# Nanobody mutations against a Suppressor of fused-like domain-containing protein

Target, a Suppressor of fused-like domain-containing protein from Pseudomonadota: MGAKTWMLAILEADAREVLAARPMLDRDAAARLAAELFPHEAQQALGDADLSSTNPPDEYLHIGCFPGVSIVAAIDFALDRPSELPPHFLQVAGSRTVVLHAMHSVVDWFAFAVWRDGKLERSLSLAPDNGIVENIGPPMAFELPFWNGEHPAVDPEDDDEDEPPYPFPFHPLELGEAALSEFFGYQLEGIFDATLLDPETVPLARYERIK

Starting nanobody, numbered sequentially along the chain: EVQLLESGGGLVQAGDSLRLSCAASGRSFFLFWMGWFRQAPGKEREFVAAIIWGIGKTYYADSVKGRFTISRDNAKNTVYLQMNSLKPEDTAIYYCAAKRLEDDEEDFEWENFKYWGQGTQVTVSS

The predicted pose of the binder on its target:
Amino acid sequence: MGAKTWMLAILEADAREVLAARPMLDRDAAARLAAELFPHEAQQALGDADLSSTNPPDEYLHIGCFPGVSIVAAIDFALDRPSELPPHFLQVAGSRTVVLHAMHSVVDWFAFAVWRDGKLERSLSLAPDNGIVENIGPPMAFELPFWNGEHPAVDPEDDDEDEPPYPFPFHPLELGEAALSEFFGYQLEGIFDATLLDPETVPLARYERIK
Amino acid sequence: EVQLLESGGGLVQAGDSLRLSCAASGRSFFLFWMGWFRQAPGKEREFVAAIIWGIGKTYYADSVKGRFTISRDNAKNTVYLQMNSLKPEDTAIYYCAAKRLEDDEEDFEWENFKYWGQGTQVTVSS
Repeated sequence: MGAKTWMLAILEADAREVLAARPMLDRDAAARLAAELFPHEAQQALGDADLSSTNPPDEYLHIGCFPGVSIVAAIDFALDRPSELPPHFLQVAGSRTVVLHAMHSVVDWFAFAVWRDGKLERSLSLAPDNGIVENIGPPMAFELPFWNGEHPAVDPEDDDEDEPPYPFPFHPLELGEAALSEFFGYQLEGIFDATLLDPETVPLARYERIK
Repeated sequence: EVQLLESGGGLVQAGDSLRLSCAASGRSFFLFWMGWFRQAPGKEREFVAAIIWGIGKTYYADSVKGRFTISRDNAKNTVYLQMNSLKPEDTAIYYCAAKRLEDDEEDFEWENFKYWGQGTQVTVSS
């Protein structure tokens, strides 16, 4: 089983610092945000999920609200082109920074995007079978070692000259994990790193979506 | 509201070709299997073909390999089934269907598909 995410974060603070402090989940704020983001649905509260579970199926919604940090996991954010995010979500965020993170290990797809003050500053979406689906704005600093080939998808010692080269200088899911670390201070898979937050320690409110 | 809307069925002669269309709306199908099933009178619904929308990978039932081609057009949000060398045995109602891509991706039992179209009749006369 491999890593999967489809989430949107709405930020007024550094999420790495806020989440690492093991903040209390604001359940009233989470319920209000759910209704605001999805006004044509009802939401029935269930037991909690946690930050390791940001890939809920269609029927569910996971939301964490913390000081200056809101994280919303919903299939609606599994967008092959993050620039096509429905404007309603950005309108709810207002001037706050918005980060989208989505990946799916079965097809090795990763996408992310950043909006600041309602303006799209970066969007990337890629999978080996599709190539680069979207690439808007300059790469962020955390991406540069990957684009520079410092994290090759294929071990150079195992490279077979008779096979087509891997289409990117990195594996998309490895960049996806680096993005989780960069924006939120955790990873779902990879080499253990004690400096990273354990996402299982951060609760998310879980809702059934009633249409 | 999710909708799958088939079109393109009709009456044709054996050996003819026909193209079915399935217009999809109401959500992104990027991470979905899209498929065609058919049901002849008195028979159970059977798998015909499937495609992973996002990457274009395809699978076919043995009975249609080499004659039928599934494809999709992202701009039109539409899945197609091109049916060549049609036989009377291909006579059926054809259904468009969709299910989410999961780790066990090659399970094409009809009970596992969540979204269904209304069906379109294909009749192949000898």

All structures and binding outcomes here were computed rather than measured.

## Step 1: D103P

Per the model, D103P probably impaired recognition of the target. Asp103 in the binder's CDR3 had formed a salt bridge with target Lys4, and the mutant could not be placed reliably. Proline removed the charge and may also have constrained the loop.

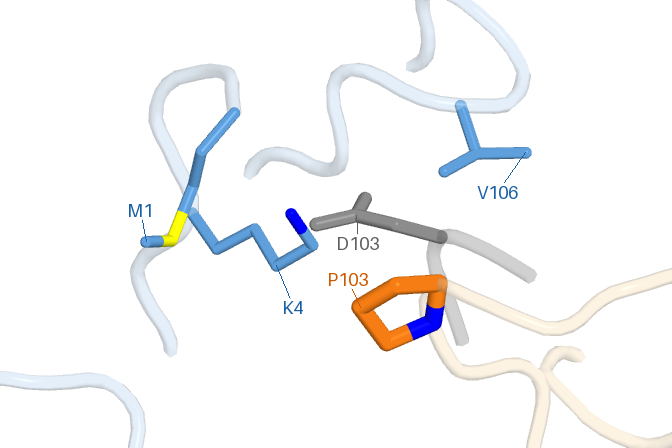
D103P overlaid on the parent pose near target Met1, Lys4 and Val106, with the old side chain gray, the new one orange and target residues blue. Each close-up shows one of several predicted models, with close polar atoms joined by dashes; the text counts only contacts that most of the models share.

## Step 2: L31Y

The model suggested that L31Y left affinity far lower than before. Leu31 in CDR1 had rested against target His104 and Trp109. No dependable pose emerged with tyrosine, whose larger ring may not have fitted there.

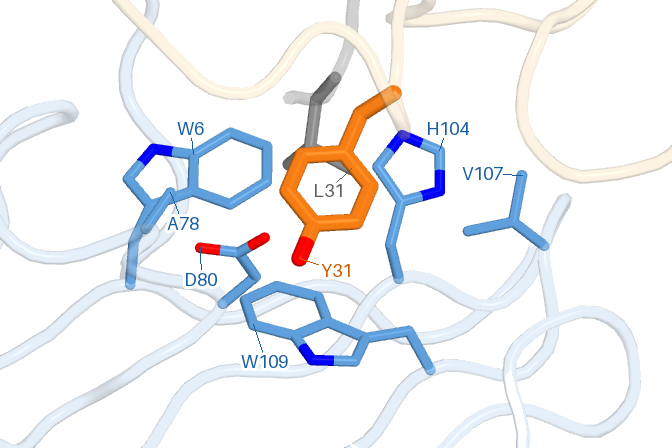
L31Y among target Trp6, His104 and Trp109.

## Step 3: D103L

The D103L mutant looked like a setback in the prediction, and its placement was uncertain. Like proline, leucine could not pair with target Lys4, pointing to the lost salt bridge as a shared cause.

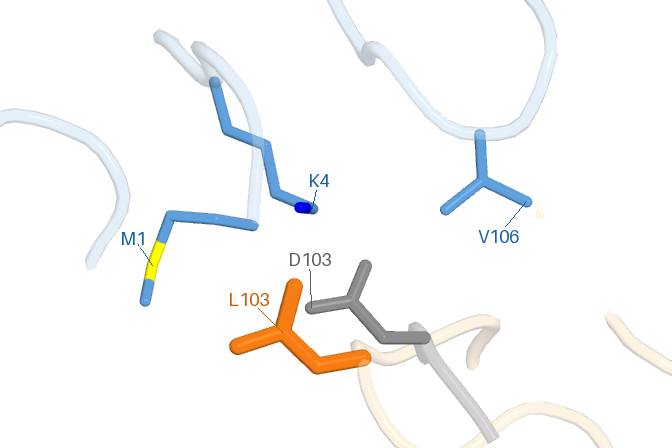
D103L beside target Met1, Lys4 and Val106.

## Step 4: L31N

With L31N, predicted binding worsened. No convincing complex was found. Asparagine is close to leucine in size but polar, so it probably made a poor partner for the rings of target His104 and Trp109.

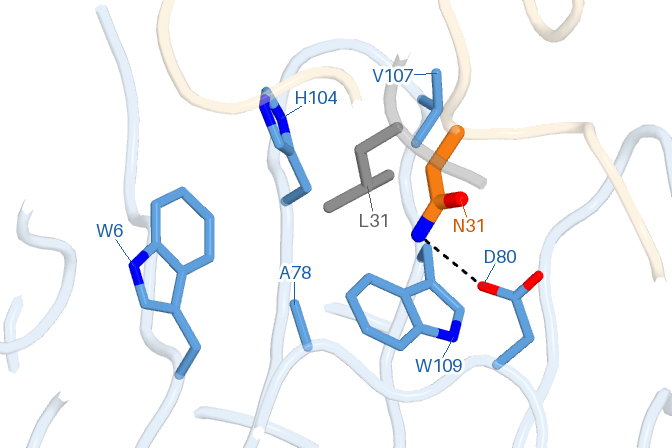
L31N among target Trp6, His104 and Trp109.

## Step 5: L31K

According to the model, L31K likely diminished binding. The pose was again unresolved. With aromatic, polar and charged replacements all disfavored, the site at target His104 and Trp109 appeared to prefer a compact hydrophobic side chain.

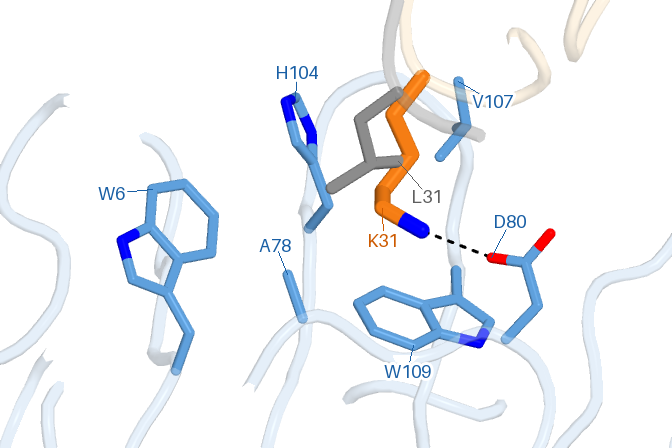
L31K near target Asp80, His104 and Trp109.

## Step 6: I55W+D103P

Per the model, I55W+D103P probably impaired recognition. Ile55 in CDR2 had lain against target Val107 and Asp129, but the double mutant had no reliable pose. Since D103P was unfavorable alone, the tryptophan's effect remained unknown.

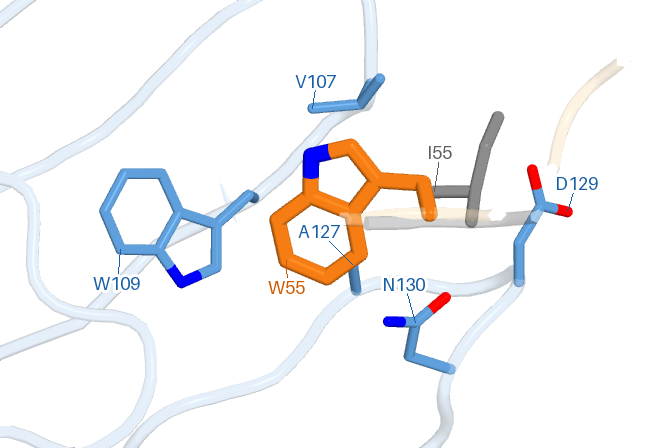
I55W near target Val107, Asp129 and Asn130.

## Step 7: F32L

The model suggested that F32L raised affinity, and it entered the parent sequence. Binder Phe32 had only grazed target Asp58, and leucine made no lasting contact, but the pose shifted. Binder Arg27 gained packing with target Leu79 and a backbone-to-backbone hydrogen bond with Asp80, while binder Ser28 bonded to the backbone of target Ala78.

Binder Arg27 and Lys114 lost their salt bridges to target Asp58, and binder Arg100 left target Pro57. The benefit therefore seemed indirect, perhaps from the smaller side chain letting CDR1 settle differently.

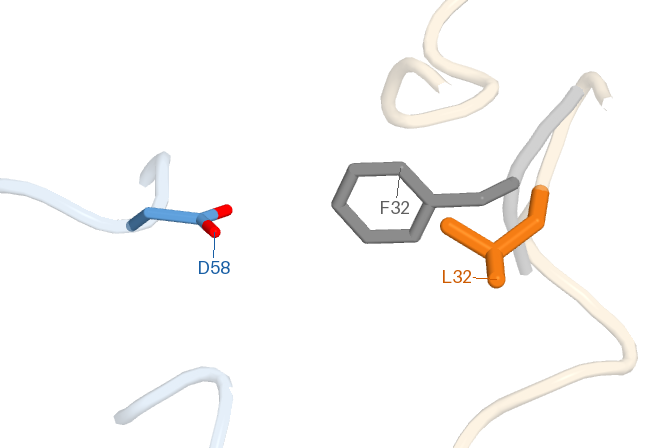
F32L near target Asp58.

## Step 8: R27P+K114S

The R27P+K114S mutant looked like a large loss in the model. Binder Arg27 had touched target Leu79 and Pro86 and bonded to the Asp80 backbone; proline, which lacks a backbone NH, merely brushed Asp80 and Glu84. Binder Ser114 could not keep lysine's salt bridge to target Glu59, and the bridge from binder Asp103 to target Lys4 also went. Either mutation could have been responsible.

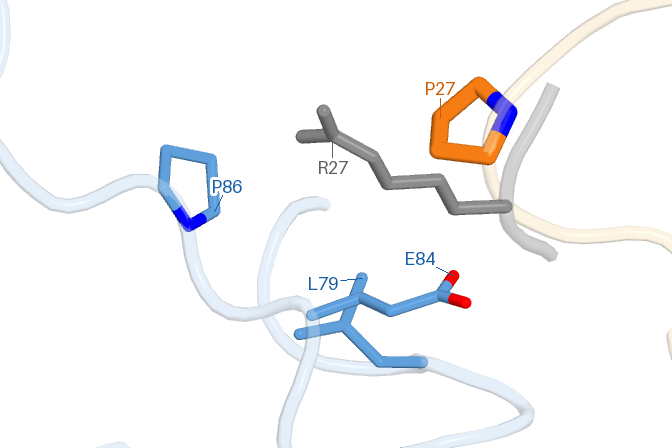
R27P beside target Leu79, Glu84 and Pro86.

## Step 9: F30I

With F30I, predicted binding improved, and the mutation was kept. Isoleucine retained the backbone hydrogen bond to target Asp80 and the packing against Asp80, Trp109 and Asn130, though it no longer reached Val133.

Binder Glu102 now met target Pro57 and bonded to the Asp58 backbone, despite nearing the like-charged Glu59. Binder Arg27 lost target Leu79 and Asp80, and binder Asp103 lost target Lys4. These mixed changes gave no clear explanation for the gain.

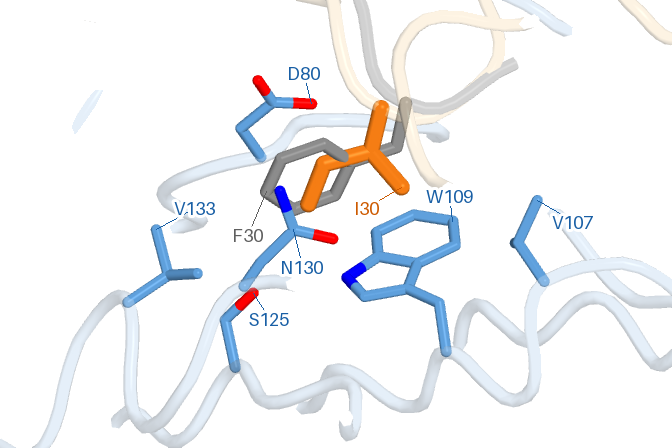
F30I among target Asp80, Trp109, Asn130 and Val133.

## Step 10: I55N+E102Y

According to the model, I55N+E102Y likely enhanced binding, and both joined the parent sequence. Binder Asn55 stayed against target Val107 and added a hydrogen bond to the Val106 backbone.

Binder Tyr102 kept the bond to the target Asp58 backbone, packed against Trp6, Pro57, Asp58 and Ile75, and bonded through its own backbone to target His104. Replacing an acid near target Glu59 with a ring plausibly relieved repulsion and covered hydrophobic surface, although neither mutation was tested alone.

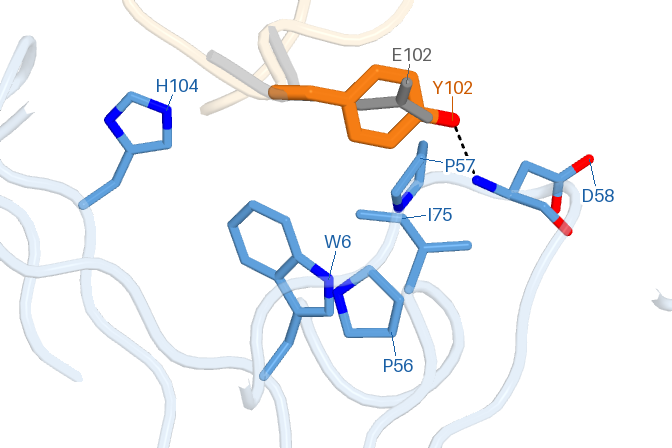
E102Y among target Trp6, Pro57, Asp58 and Ile75.

## Step 11: R27E+D104F

Per the model, R27E+D104F probably left recognition intact, and the parent sequence stayed unchanged. Binder Glu27 lost arginine's hydrogen bond to the target Glu84 backbone. Binder Phe104 still touched target Val106 but gave up the salt bridge to Lys4. In possible compensation, binder Asp103 took over that bridge and binder Arg72 bonded to the target Asp129 backbone.

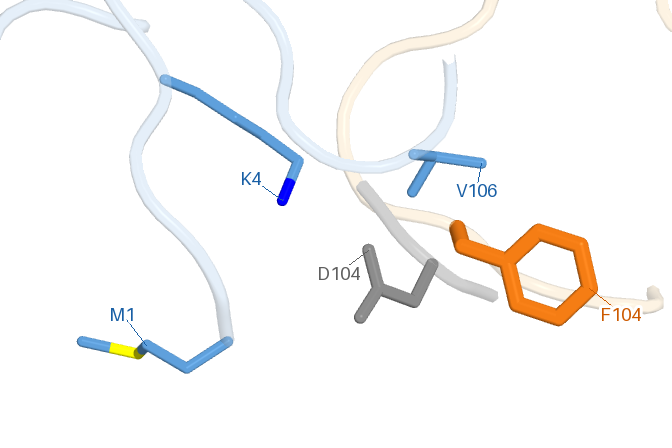
D104F beside target Met1, Lys4 and Val106.

## Step 12: I30V+L101F

The model suggested that I30V+L101F left affinity far lower. Binder Val30 held target Asp80 and Trp109 but lost Asn130. Binder Phe101 kept leucine's contacts with target His104 and Val106 and added Val107, while neighboring binder Tyr102 stopped packing against target Asp58. A new hydrogen bond from binder Asn74 to target Asn130 apparently did not compensate.

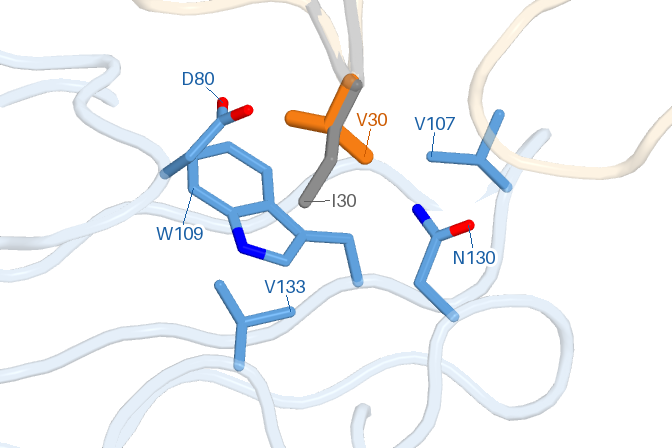
I30V, from the double mutant, near target Asp80, Trp109 and Asn130.

## Step 13: I30V

Alone, I30V looked like a step backward in the prediction. The shorter side chain again lost target Asn130, which may have outweighed new links from binder Arg72 and Asp103 to target Asp129 and Lys4, respectively. The drop was smaller than in step 12, implying that L101F had done additional harm there.

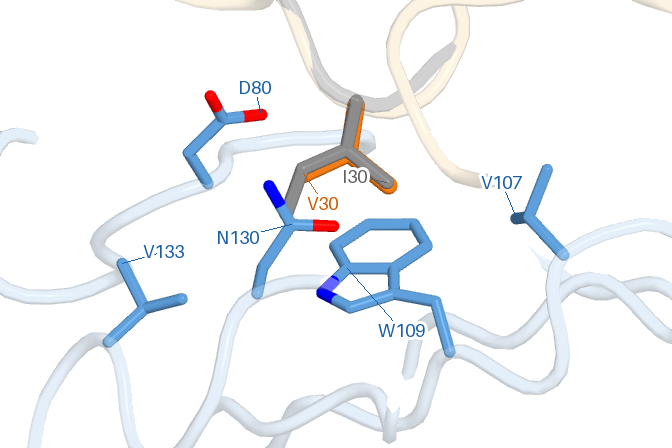
I30V near target Asp80, Trp109 and Asn130.

## Step 14: I30F+Y102D

With I30F+Y102D, computed binding worsened. Binder Phe30 regained target Val133 and binder Arg27 recovered target Leu79 and Asp80, but binder Asp102 kept none of tyrosine's contacts, and Asn55 lost its bond to target Val106. A short acid probably suited the patch at target Trp6 and Ile75 poorly, though reversing F30I may also have contributed.

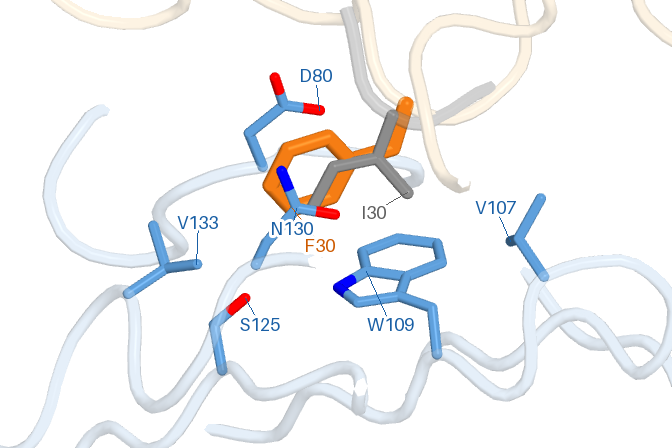
I30F among target Asp80, Trp109, Asn130 and Val133.

## Step 15: W33I+D103S

According to the model, W33I+D103S likely had little effect on binding, and neither was kept. Binder position 33 made no consistent contact with either side chain, and position 103 only skimmed target Lys4, His104 and Val106. Elsewhere, binder Tyr102 lost its bond to target His104, while binder Ser28, Arg100 and Asp104 gained contacts. Asp103 was perhaps dispensable by now because Asp104 paired with target Lys4 in the parent sequence.

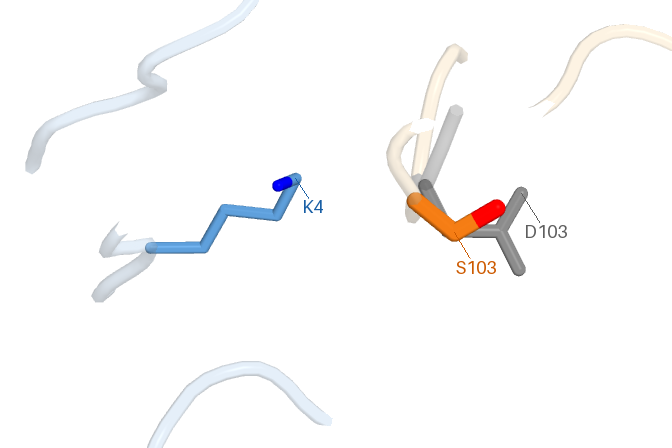
D103S beside target Lys4.

## Step 16: I30N

Per the model, I30N probably impaired recognition severely. Asparagine added hydrogen bonds to target Asp80 and Asn130 but lost the packing against Trp109 and Asn130. Binder Tyr102 also lost its packing with target Asp58 and its bond to His104. Polar bonds seemed a poor substitute for hydrophobic cover of the tryptophan.

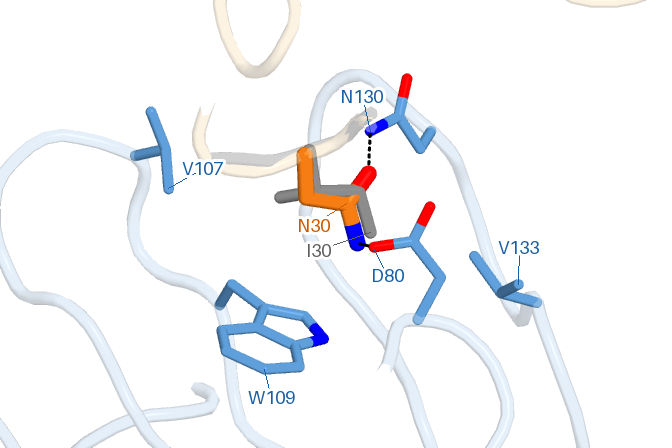
I30N among target Asp80, Trp109 and Asn130.

## Step 17: G54D+L101I

The model suggested that G54D+L101I left affinity much lower. Binder Gly54 had made only glancing contact; aspartate met target Val107 and bonded to Asn130, but put a negative charge beside Asp129. Binder Asn55 lost target Val106 and Val107, and binder Ile30 lost target Asn130.

Binder Ile101 kept its backbone bond to target His104 but no longer packed against His104 or Val106. Repulsion, isoleucine's different branching, or both could explain the result.

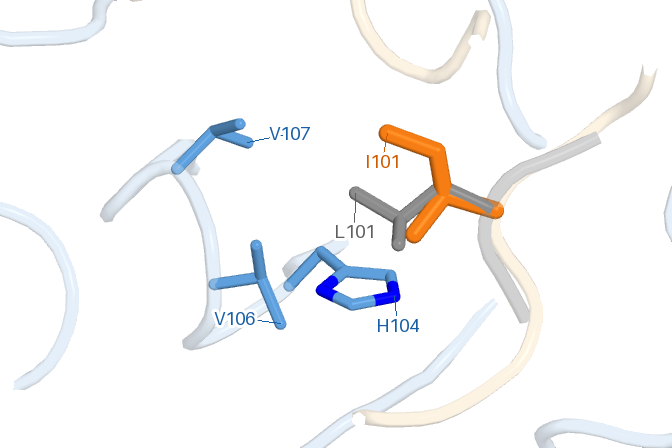
L101I beside target His104, Val106 and Val107.

## Step 18: S28D+E109D

The S28D+E109D mutant looked like an improvement in the model, and both mutations were kept. Binder Asp28 traded serine's hydrogen bond to the target Ala78 backbone for one to the Asp80 backbone and added packing against Leu79. That may have outweighed its closeness to the acidic target Asp80 and Glu84.

Binder position 109 had no stable contact before or after. Binder Asp104 stopped touching target Val106, and binder Lys114 no longer sat near the like-charged target Lys211. The two mutations' contributions could not be separated.

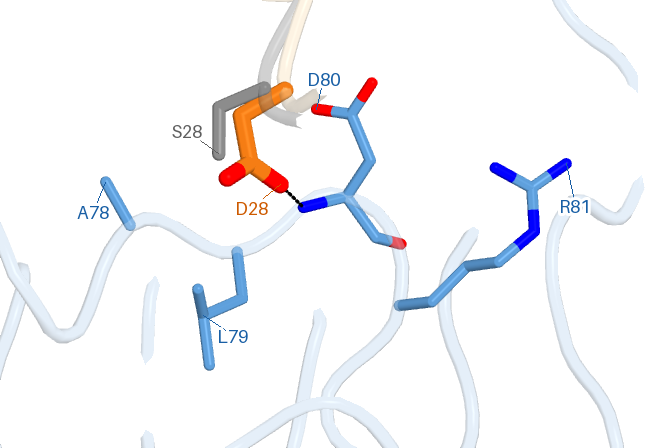
S28D beside target Ala78, Leu79, Asp80 and Arg81.

## S28D+F30I+F32L+I55N+E102Y+E109D

The best design carried these six mutations, had a confidently modelled interface and was predicted to bind far better than the starting nanobody: EVQLLESGGGLVQAGDSLRLSCAASGRDFILLWMGWFRQAPGKEREFVAAIIWGNGKTYYADSVKGRFTISRDNAKNTVYLQMNSLKPEDTAIYYCAAKRLYDDEEDFDWENFKYWGQGTQVTVSS

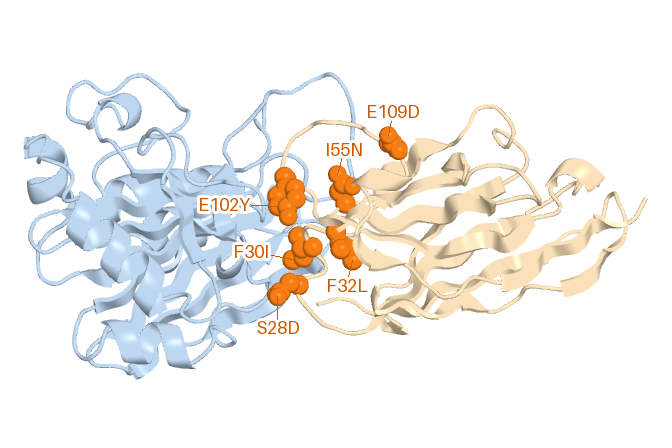
The final complex, with the target pale blue, the binder pale orange and side chains differing from the start as orange spheres.

## What the target wants from a binder

The predictions favored aliphatic side chains around target His104 and Trp109, supplied by binder Ile30, Leu31 and Leu101. Beside them, the best design laid aromatic Tyr102 across target Trp6, Pro57 and Ile75. Leucine was preferred to phenylalanine at binder position 32, apparently indirectly.

Polar contacts completed the favored interface. Binder Asp28 and the backbones of Phe29 and Ile30 bonded to target Asp80, and binder Asn55 to the target Val106 backbone. Binder Arg27 paired with target Glu84, and a CDR3 acid, finally Asp104, with target Lys4, although these pairings varied between designs.

The predictions argued against shortening binder position 30 or making it polar, against bulky, polar or charged residues at 31, and against phenylalanine at 101. Proline at 27, aspartate at 54 or 102, isoleucine at 101 and serine at 114 were also suspect, though each was seen only alongside another mutation.